# Side-chain changes in a minibinder against ribosomal protein uS8c

The site on the eukaryotic small ribosomal subunit protein uS8c posed a problem of mixed chemistry. One helix presented charged and polar groups beside a leucine and an isoleucine, with further charges on nearby loops. A binder had to cover the nonpolar patch while replacing the hydrogen bonds that polar groups would otherwise make with water. Every structure and binding outcome described here was predicted by computation, not measured.

Target sequence: MTNIDVISDMLTRIRNSLLIKARKVNVINTKLTVNIAEILKKEGFIDSFELADATCLTENGVIKKYITIFLKYKGPKQVSYITKIKRVSKPGLRTYSSYKRLQSVAGGVGLTVLSTSKGLMTDRLARSNKIGGEILFYIW

Starting 90-residue minibinder: GPPRFRSLNAFARWYARYFERRYGVRLPDRFPDYTDFVNYQYYYMRRRDPDFDWEIEVDDDFEDDEERIREVLYQIYRKMDEFLRRLRAQ

Predicted structure:
């Protein structure tokens, strides 16, 4: 079972940071968020990420460990390499797909991130491994 | 709607005042930066209703960053108003 709350939080923090053209964003450090960040870096949507040395207080006073994602922008207008992130599977409505039914994203310039029995992977890798899974989000 | 503000914390003070008067909720009236403001409002709503639609969309066709940020703040104000209105109706 995928930890949807952590994924939704990560994606929303990234979207919130892109709204204001921030250079970096802190997200909660879990195996899941690190794996997602690795995919985003490999696919060119973010510049890099690192484990943050410092902890942060949340609004509740809870101290949490973070990873810091360095966001990527291009040109004089500082346009983000991420156009949109669309959360698909939700706590009350999980979405699954076989590898055969995966649709291209944004005419092929985007990708789908899935949770499978072999871990998190892109739609390209899922097709290559002939494995389906839960569709977590689209990004392009 | 919110008046035009020159700084984040001028807006945040108005915002906190507005929602206190209208809904009786207490919100912070200052933040270190825009990121903290945006994330605070997101967590405020998410903690109370994880299914509430936070999605904020802003056109990329703004002349400058101040105009874009003003629109972002306006959309957050609208989201908070919608959110609190729905809670009151329950």
């Amino acid at each position: 079972m995928t930890n949807i709350d952590v994924i939704s939080d990560m994606l929303t923090r990234i979207r919130n940071s892109l709204l204001i053209k921030a250079r970096k964003v802190n997200v909660i450090n879990t195996k899941l968020t690190v794996n997602i960040a690795e995919i985003l870096k490999k696919e060119g949507f973010i510049d890099s990420f690192e484990l943050a040395d410092a902890t942060c207080l949340t609004e509740n006073g809870v101290i949490k460990k973070y990873i810091t994602i360095f966001l990527k922008y291009k040109g004089p207008k500082q346009v983000s390499y991420i156009t949109k992130i669309k959360r698909v599977s939700k706590p009350g409505l999980r979405t699954y797909s076989s590898y055969k039914r995966l649709q291209s994203v944004a005419g092929g310039v985007g990708l789908t991130v899935l949770s499978t029995s072999k871990g998190l992977m892109t739609d390209r890798l899922a097709r290559s491994n002939k494995i389906g899974g839960e569709i977590l989000f689209y990004i392009w | 709607g919110p008046p035009r503000f020159r700084s984040l914390n001028a807006f945040a003070r108005w915002y906190a005042r507005y929602f206190e008067r209208r809904y009786g909720v207490r919100l912070p009236d200052r933040f270190p930066d825009y990121t903290d403001f945006v994330n605070y409002q997101y967590y405020y709503m998410r903690r109370r209703d994880p299914d509430f639609d936070w999605e904020i969309e802003v056109d990329d066709d703004f002349e400058d960053d101040e105009e874009r940020i003003r629109e972002v703040l306006y959309q957050i104000y609208r989201k908070m108003d919608e959110f609190l209105r729905r809670l009151r109706a329950q």

The binder approached with its second helix, the following loop and its third helix. Each round altered the reference, meaning the best design up to that point. Residues belong to the binder unless assigned to the target.

## 1. Y40L + Y44A + E57Q

Tyr40 and Tyr44, on helix 2, had no consistent target contact, and loop residue Glu57 grazed target Lys84. Under these changes, predicted binding was much worse. No reliable complex emerged. Direct contacts did not explain the loss, although the tyrosines may have supported the binder's fold.

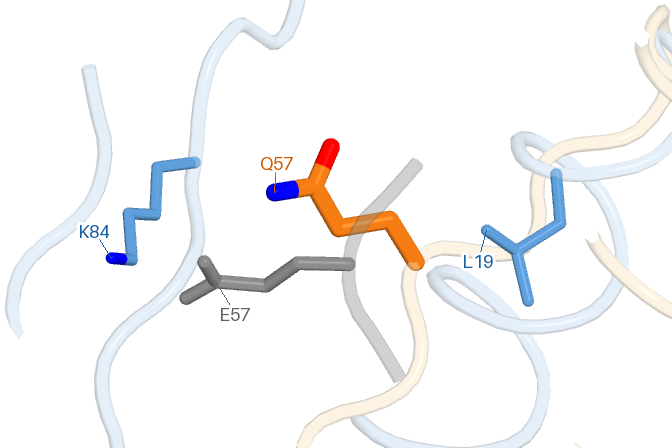
E57Q overlaid on the reference pose near target Leu19 and Lys84, with the old side chain gray, the new one orange and target residues blue. In every panel, a dashed line is a polar contact in that particular model; the text follows the consensus of the predictions, so the two can differ.

## 2. Y43W + R68I

Tyr43, on helix 2, packed against and hydrogen-bonded to target Asp9 and Arg13, while Arg68, on helix 3, hydrogen-bonded to the backbone of target Leu19. The variant, modelled with the target, was seemingly a weaker binder. Its placement was uncertain. Tryptophan's bulk or isoleucine's lack of a side-chain donor could have been responsible.

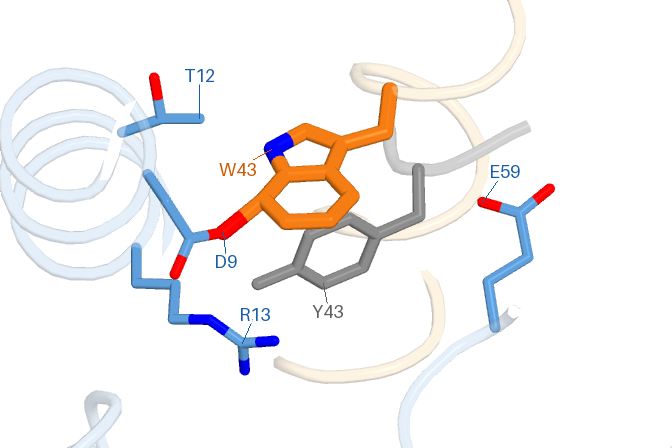
Y43W with target Asp9, Thr12, Arg13 and Glu59.

## 3. Y40F + R88A

Neither Tyr40 nor Arg88, late in helix 3, engaged the target consistently. The changes seemed to do nothing for predicted binding, and the starting design remained the reference. Phe40 and Ala88 were equally disengaged, suggesting that the lost hydroxyl and charge were dispensable.

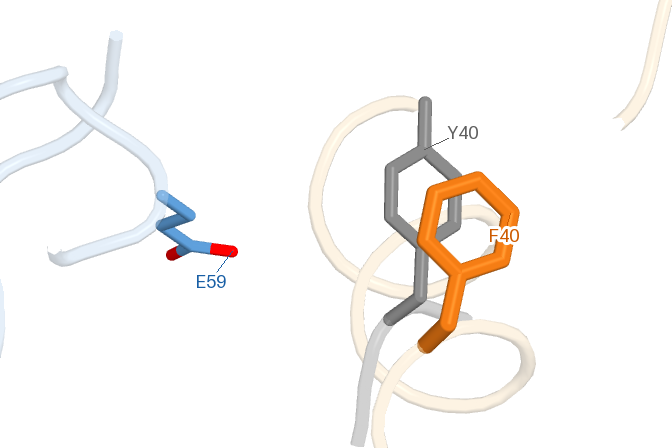
Y40F with target Glu59.

## 4. Y40F + Y43S

Tyr40 lacked a regular partner, whereas Tyr43 lay against target Asp9 and Arg13. Under this pair, predicted binding was much better, and the variant became the reference.

Ser43 kept a hydrogen bond to target Arg13, and Phe40 met target Glu59. Asn39 and Tyr42 now packed against target Arg13, and Tyr42 gained a hydrogen bond to target Asp9. The small serine probably let its neighbours settle closer. Since Y40F had brought no gain in round 3, Y43S was the likelier cause, though the two may have cooperated.

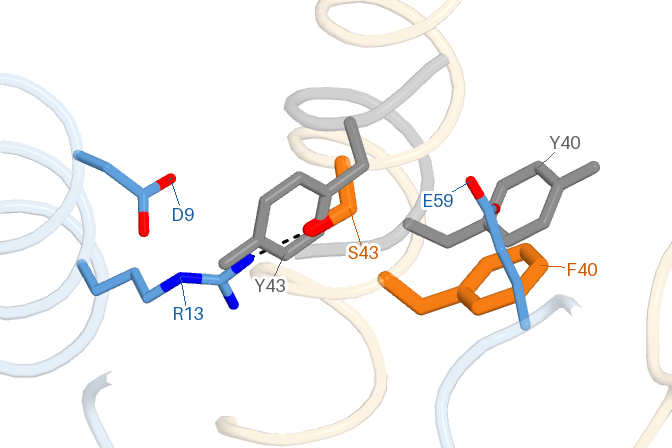
Y43S and Y40F with target Asp9, Arg13 and Glu59.

## 5. Y34E + Y42F + V72I

Tyr34 (helix 2) and Val72 (helix 3) rested on target Ile20. Tyr42 covered target Asp9, Thr12 and Arg13, hydrogen-bonding to the aspartate. The modelled variant appeared to be a far weaker binder.

Phe42 retained only target Thr12, and Glu65's predecessor in the chain, Asp64, played no reported part, while Asp65 lost its salt bridge to target Lys21. Glu34 and Ile72 still reached target Ile20, and Asp53 paired with target Arg15. Losing the Tyr42 hydroxyl and placing a carboxylate against a nonpolar residue were both plausible costs.

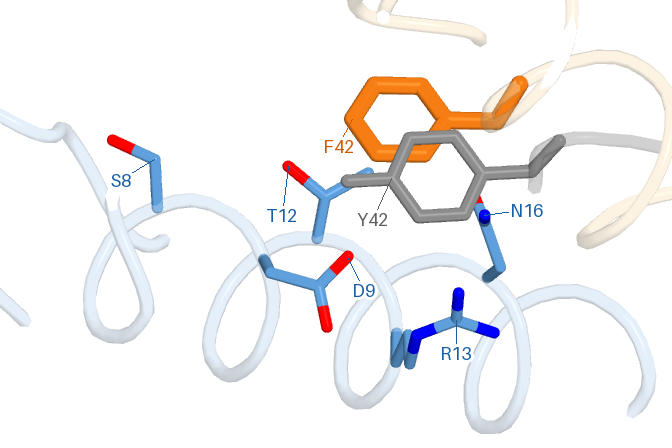
Y42F with target Asp9, Thr12 and Arg13.

## 6. V38M + R47N + I56H

On helix 2, Val38 contacted target Asn16, and Arg47 formed a salt bridge with target Glu59 and a hydrogen bond with target Asn60. Loop residue Ile56 leaned on target Leu19. The changes seemed to hurt predicted binding severely. Met38 additionally reached target Ile20, but Asn47 and His56 made only glancing contacts, so the variant probably suffered from surrendering an ion pair and nonpolar packing together.

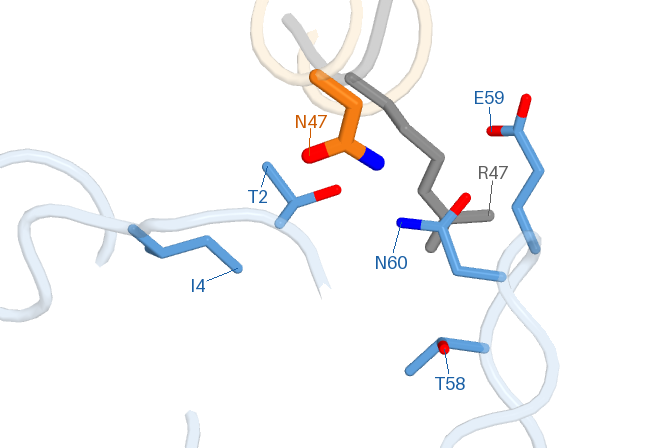
R47N with target Thr2, Ile4, Glu59 and Asn60.

## 7. T35Q + F40N + R68D

Thr35, on helix 2, skimmed the surface around target Ile20, Phe40 touched target Glu59, and Arg68 bonded to the backbone of target Leu19. Under these changes, computed binding was much worse. The binder found no dependable position. Aspartate cannot donate arginine's hydrogen bond, which offered one possible explanation.

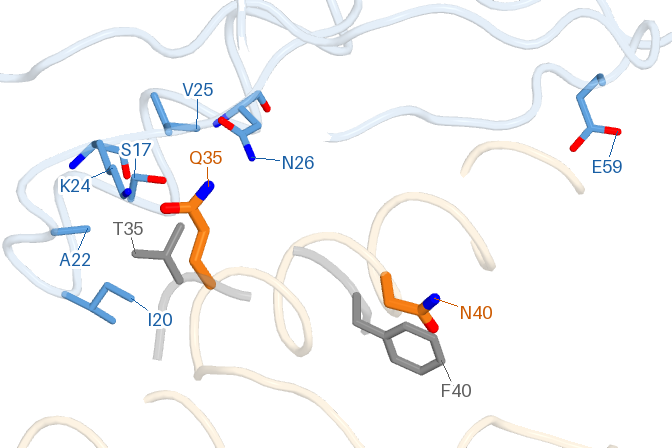
T35Q and F40N with target Ser17, Ile20, Lys24 and Glu59.

## 8. F40H + R47L + I56Y

Phe40 and Arg47 both contacted target Glu59, and Ile56 contacted target Leu19. Modelled in the complex, the variant was seemingly a weaker binder. Leu47 and Tyr56 preserved packing, but the salt bridge vanished, His40 disengaged and Tyr34 left target Ile20. Nonpolar contact at position 47 was perhaps a poor substitute for charge.

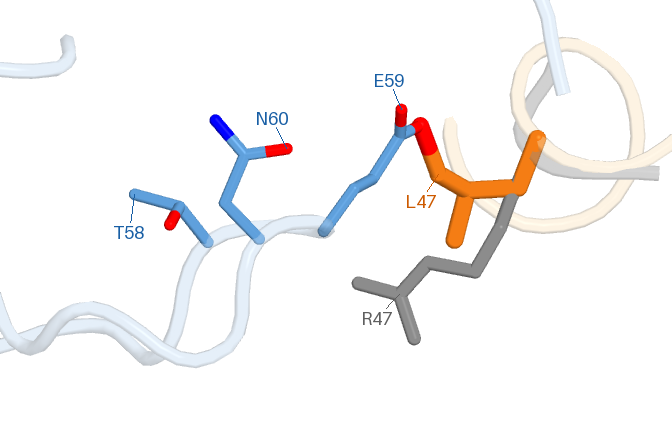
R47L with target Thr58, Glu59 and Asn60.

## 9. D49A + I56L

In the loop, Asp49 had no lasting target contact, and Ile56 sat against target Leu19. The changes seemed to leave predicted binding unaltered and were not retained. Leu56 covered the same residue, suggesting that a similar aliphatic group sufficed, although Tyr34 lost its contact with target Ile20.

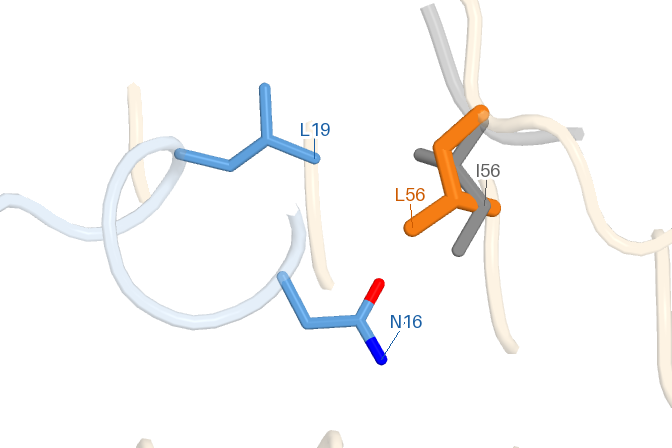
I56L with target Asn16 and Leu19.

## 10. T35R + S43Y + V58W

Ser43 hydrogen-bonded to target Arg13, while Thr35 and loop residue Val58 brushed target Ile20 and Leu19, respectively. Under these changes, predicted binding was far worse. No trustworthy arrangement was obtained. All three side chains grew, making crowding plausible, and restoring Tyr43 may have undone the gain of round 4.

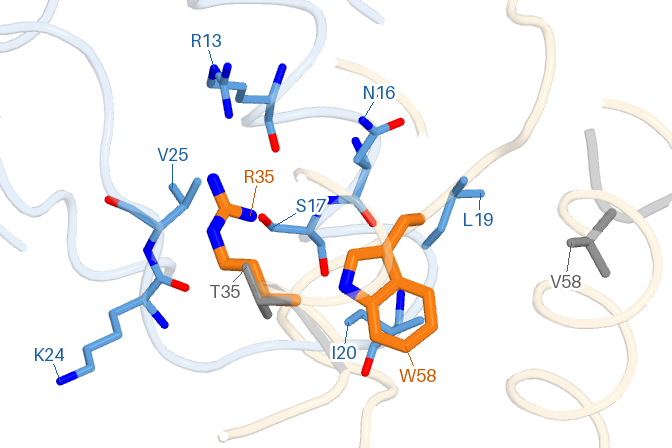
T35R and V58W overlaid on the reference pose, with target Ser17, Leu19, Ile20 and Lys24.

## 11. T35A + M45V + D65E

Thr35 lightly touched target Ser17, Ile20, Ala22 and Lys24, and Met45, on the same helix, had no stable target partner. Asp65, on helix 3, paired with target Lys21. The variant, modelled with the target, was seemingly a stronger binder and became the reference.

Glu65 kept the salt bridge and added packing against target Lys21. Arg68 also packed there despite the like charge. Ala35 remained peripheral, Val45 stayed clear, and loop residue Trp54 lost packing against target Asn16. Glutamate's extra methylene may have improved the fit, but no change was tested alone.

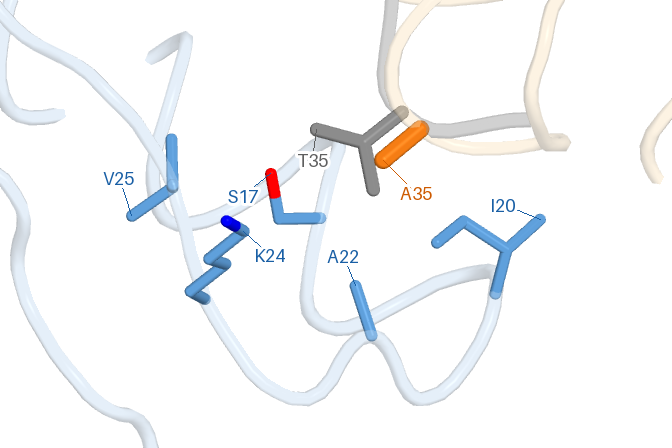
T35A with target Ser17, Ile20, Ala22 and Lys24.

## 12. Y42F + R68K + V72F

Tyr42 hydrogen-bonded to target Asp9 and Arg68 to the backbone of target Leu19, while Val72 grazed target Leu19 and Ile20. The changes seemed to hurt greatly in the prediction.

Phe42 kept its packing, but both hydrogen bonds disappeared. Phe72 pressed against target Asn16, Leu19 and Ile20, while Asn39 and Trp54 lost their bonds to target Asn16. The larger ring may have disrupted this polar network.

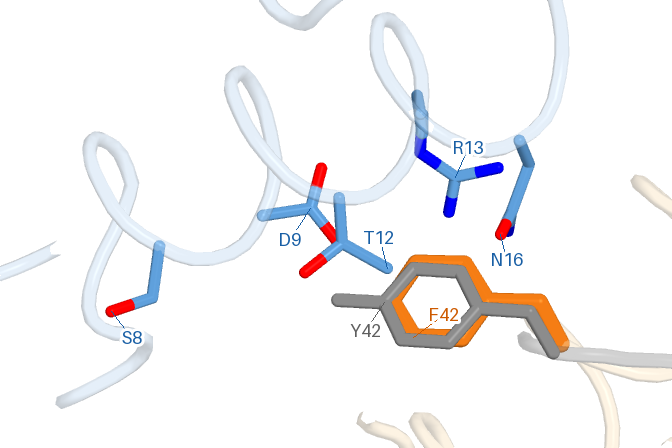
Y42F with target Asp9, Thr12, Arg13 and Asn16.

## 13. N39D + R46E + V58F

On helix 2, Asn39 hydrogen-bonded to target Asn16 and Ser17, and Arg46 formed a salt bridge with target Asp9. Val58 had no persistent contact. Under these changes, predicted binding was worse. Asp39 traded its hydrogen bonds for an ion pair with target Arg13, and Phe58 scarcely reached target Leu19. Glu46 lay near target Asp9, where repulsion probably contributed.

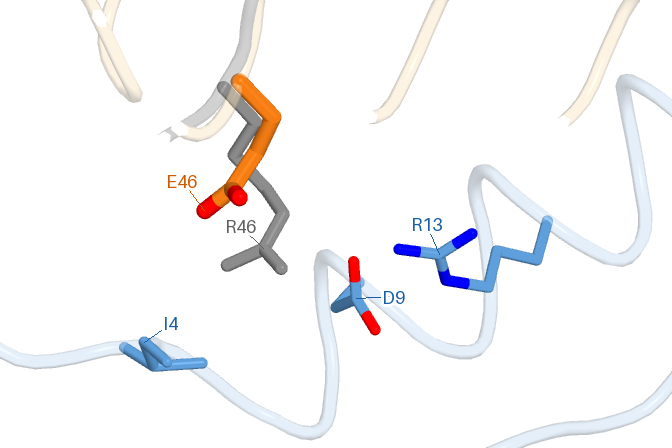
R46E with target Ile4, Asp9 and Arg13.

## 14. R48Q + E57D + E65Y

Arg48, on helix 2, lacked a target partner, Glu57 grazed target Lys84, and Glu65 paired with target Lys21. The modelled variant seemed no different as a binder and was not kept. Tyr65 packed against target Lys21 and hydrogen-bonded to the backbone of target Ile20, possibly offsetting the salt bridges lost at positions 65 and 47.

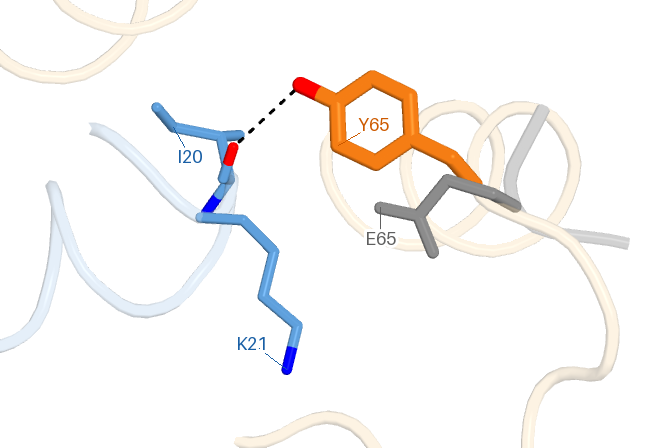
E65Y with target Ile20 and Lys21.

## 15. R46E + V58I + R68F

Arg46 paired with target Asp9, Val58 was unengaged, and Arg68 contacted target Leu19 and Lys21. The changes seemed to weaken predicted binding sharply. Glu46 lost contact, Ile58 only brushed target Leu19, and Phe68 packed there without a hydrogen bond. The salt bridge from Glu65 to target Lys21 also broke. Aromatic packing apparently could not repay these polar losses.

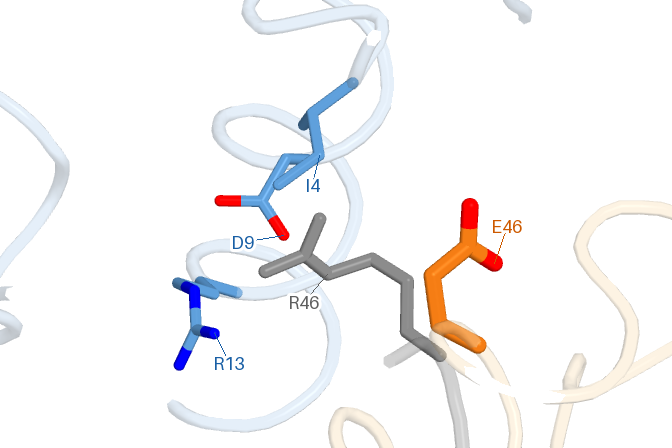
R46E with target Ile4, Asp9 and Arg13.

## 16. A35V + V45M + I69R

Ala35 skimmed target Ile20 and Ala22, Val45 had no regular contact, and Ile69, on helix 3, rested on target Ile20. Under these changes, computed binding was worse. Arg69 hardly touched target Ile20, although Val35 and Val72 now packed there. Asn39 lost its bond to target Ser17, and Glu65 its salt bridge. A charged residue probably suited this nonpolar patch poorly.

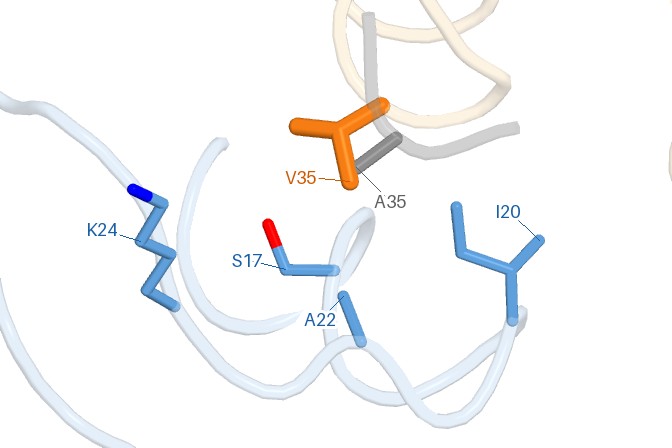
A35V with target Ser17, Ile20, Ala22 and Lys24.

## 17. Y42H + R47V + E55W

Tyr42 spanned target Asp9, Thr12 and Arg13, while Arg47 and loop residue Glu55 paired with target Glu59 and Arg15, respectively. The variant, as modelled, was seemingly a much weaker binder. It could not be placed reliably, perhaps because two ion pairs and a central tyrosine were removed at once.

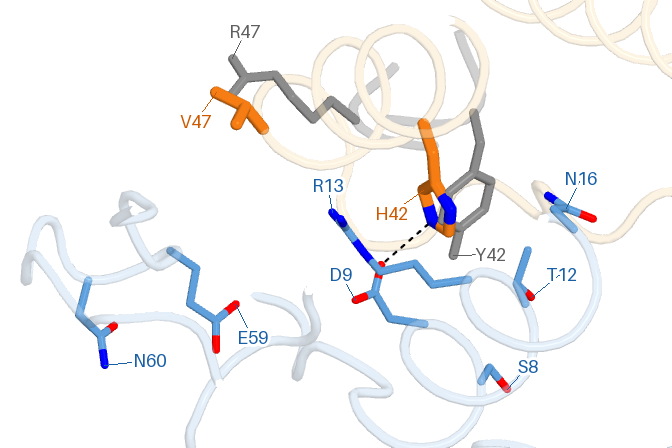
Y42H and R47V with target Asp9, Thr12, Arg13 and Glu59.

## 18. E55D + I56L + I69R

Glu55 paired with target Arg15, and Ile56 and Ile69 covered target Leu19 and Ile20, respectively. The changes seemed to hurt predicted binding. Leu56 kept its contact, but Asp55 lost the salt bridge, presumably for lack of reach. As in round 16, Arg69 made little contact and the Glu65 salt bridge disappeared.

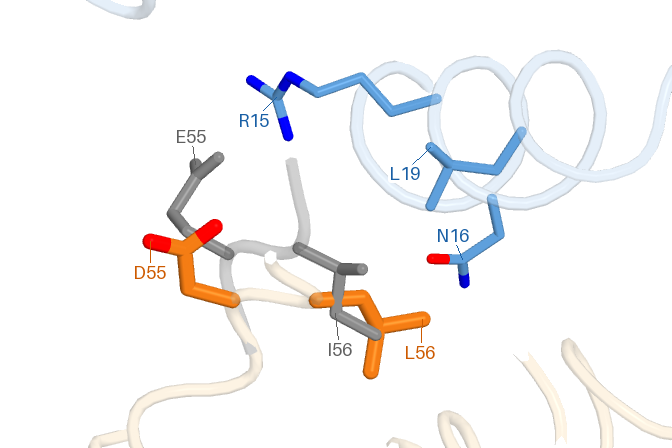
I56L and E55D with target Arg15, Asn16 and Leu19.

## 19. R47Y + W54Y

Arg47 paired with target Glu59, and Trp54 hydrogen-bonded to target Asn16. Under these changes, predicted binding was worse. Tyr47 packed against target Glu59 and Asn60 and bonded to the latter's backbone. Tyr54 only grazed the target, and Asn39 lost its hydrogen bonds. The new contacts apparently failed to offset the missing ion pair and the weakened network around target Asn16.

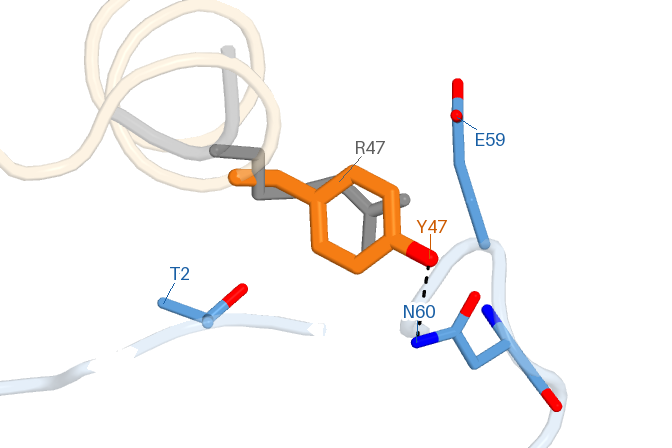
R47Y with target Thr2, Glu59 and Asn60.

## The final design and the site's preferences

The best design came from round 11 and carried T35A + Y40F + Y43S + M45V + D65E. It was predicted to bind far better than the start, with a confidently modelled interface.

Final sequence: GPPRFRSLNAFARWYARYFERRYGVRLPDRFPDYADFVNFQYSYVRRRDPDFDWEIEVDDDFEDEEERIREVLYQIYRKMDEFLRRLRAQ

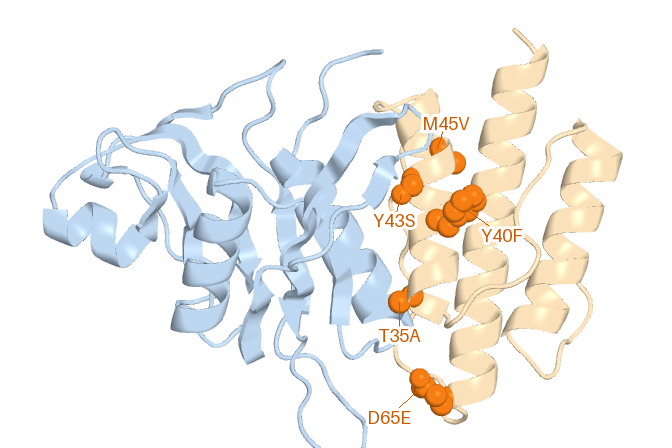
The final complex, with the target pale blue, the binder pale orange and side chains differing from the start as orange spheres.

Because changes came in groups, preferences at single positions remained inferences. At the centre, the predictions favored Tyr42, with its ring over target Thr12 and Arg13 and its hydroxyl available to target Asp9, beside a small polar residue such as Ser43. Asn39 and Trp54 supplied hydrogen bonds to target Asn16, against which Val38 packed.

Around this core, they favored complementary charges: Arg46 for target Asp9, Arg47 for target Glu59, Glu55 for target Arg15 and Glu65 for target Lys21, although tyrosine was tolerated at 65. Target Leu19 was best served by isoleucine or leucine at 56, with Arg68 bonding to its backbone, and target Ile20 by Tyr34 and Ile69. The predictions disfavored designs with a large aromatic residue at 43, an acid at 46, a charge at 34 or 69, or any tested replacement of Tyr42, Arg47 or Arg68.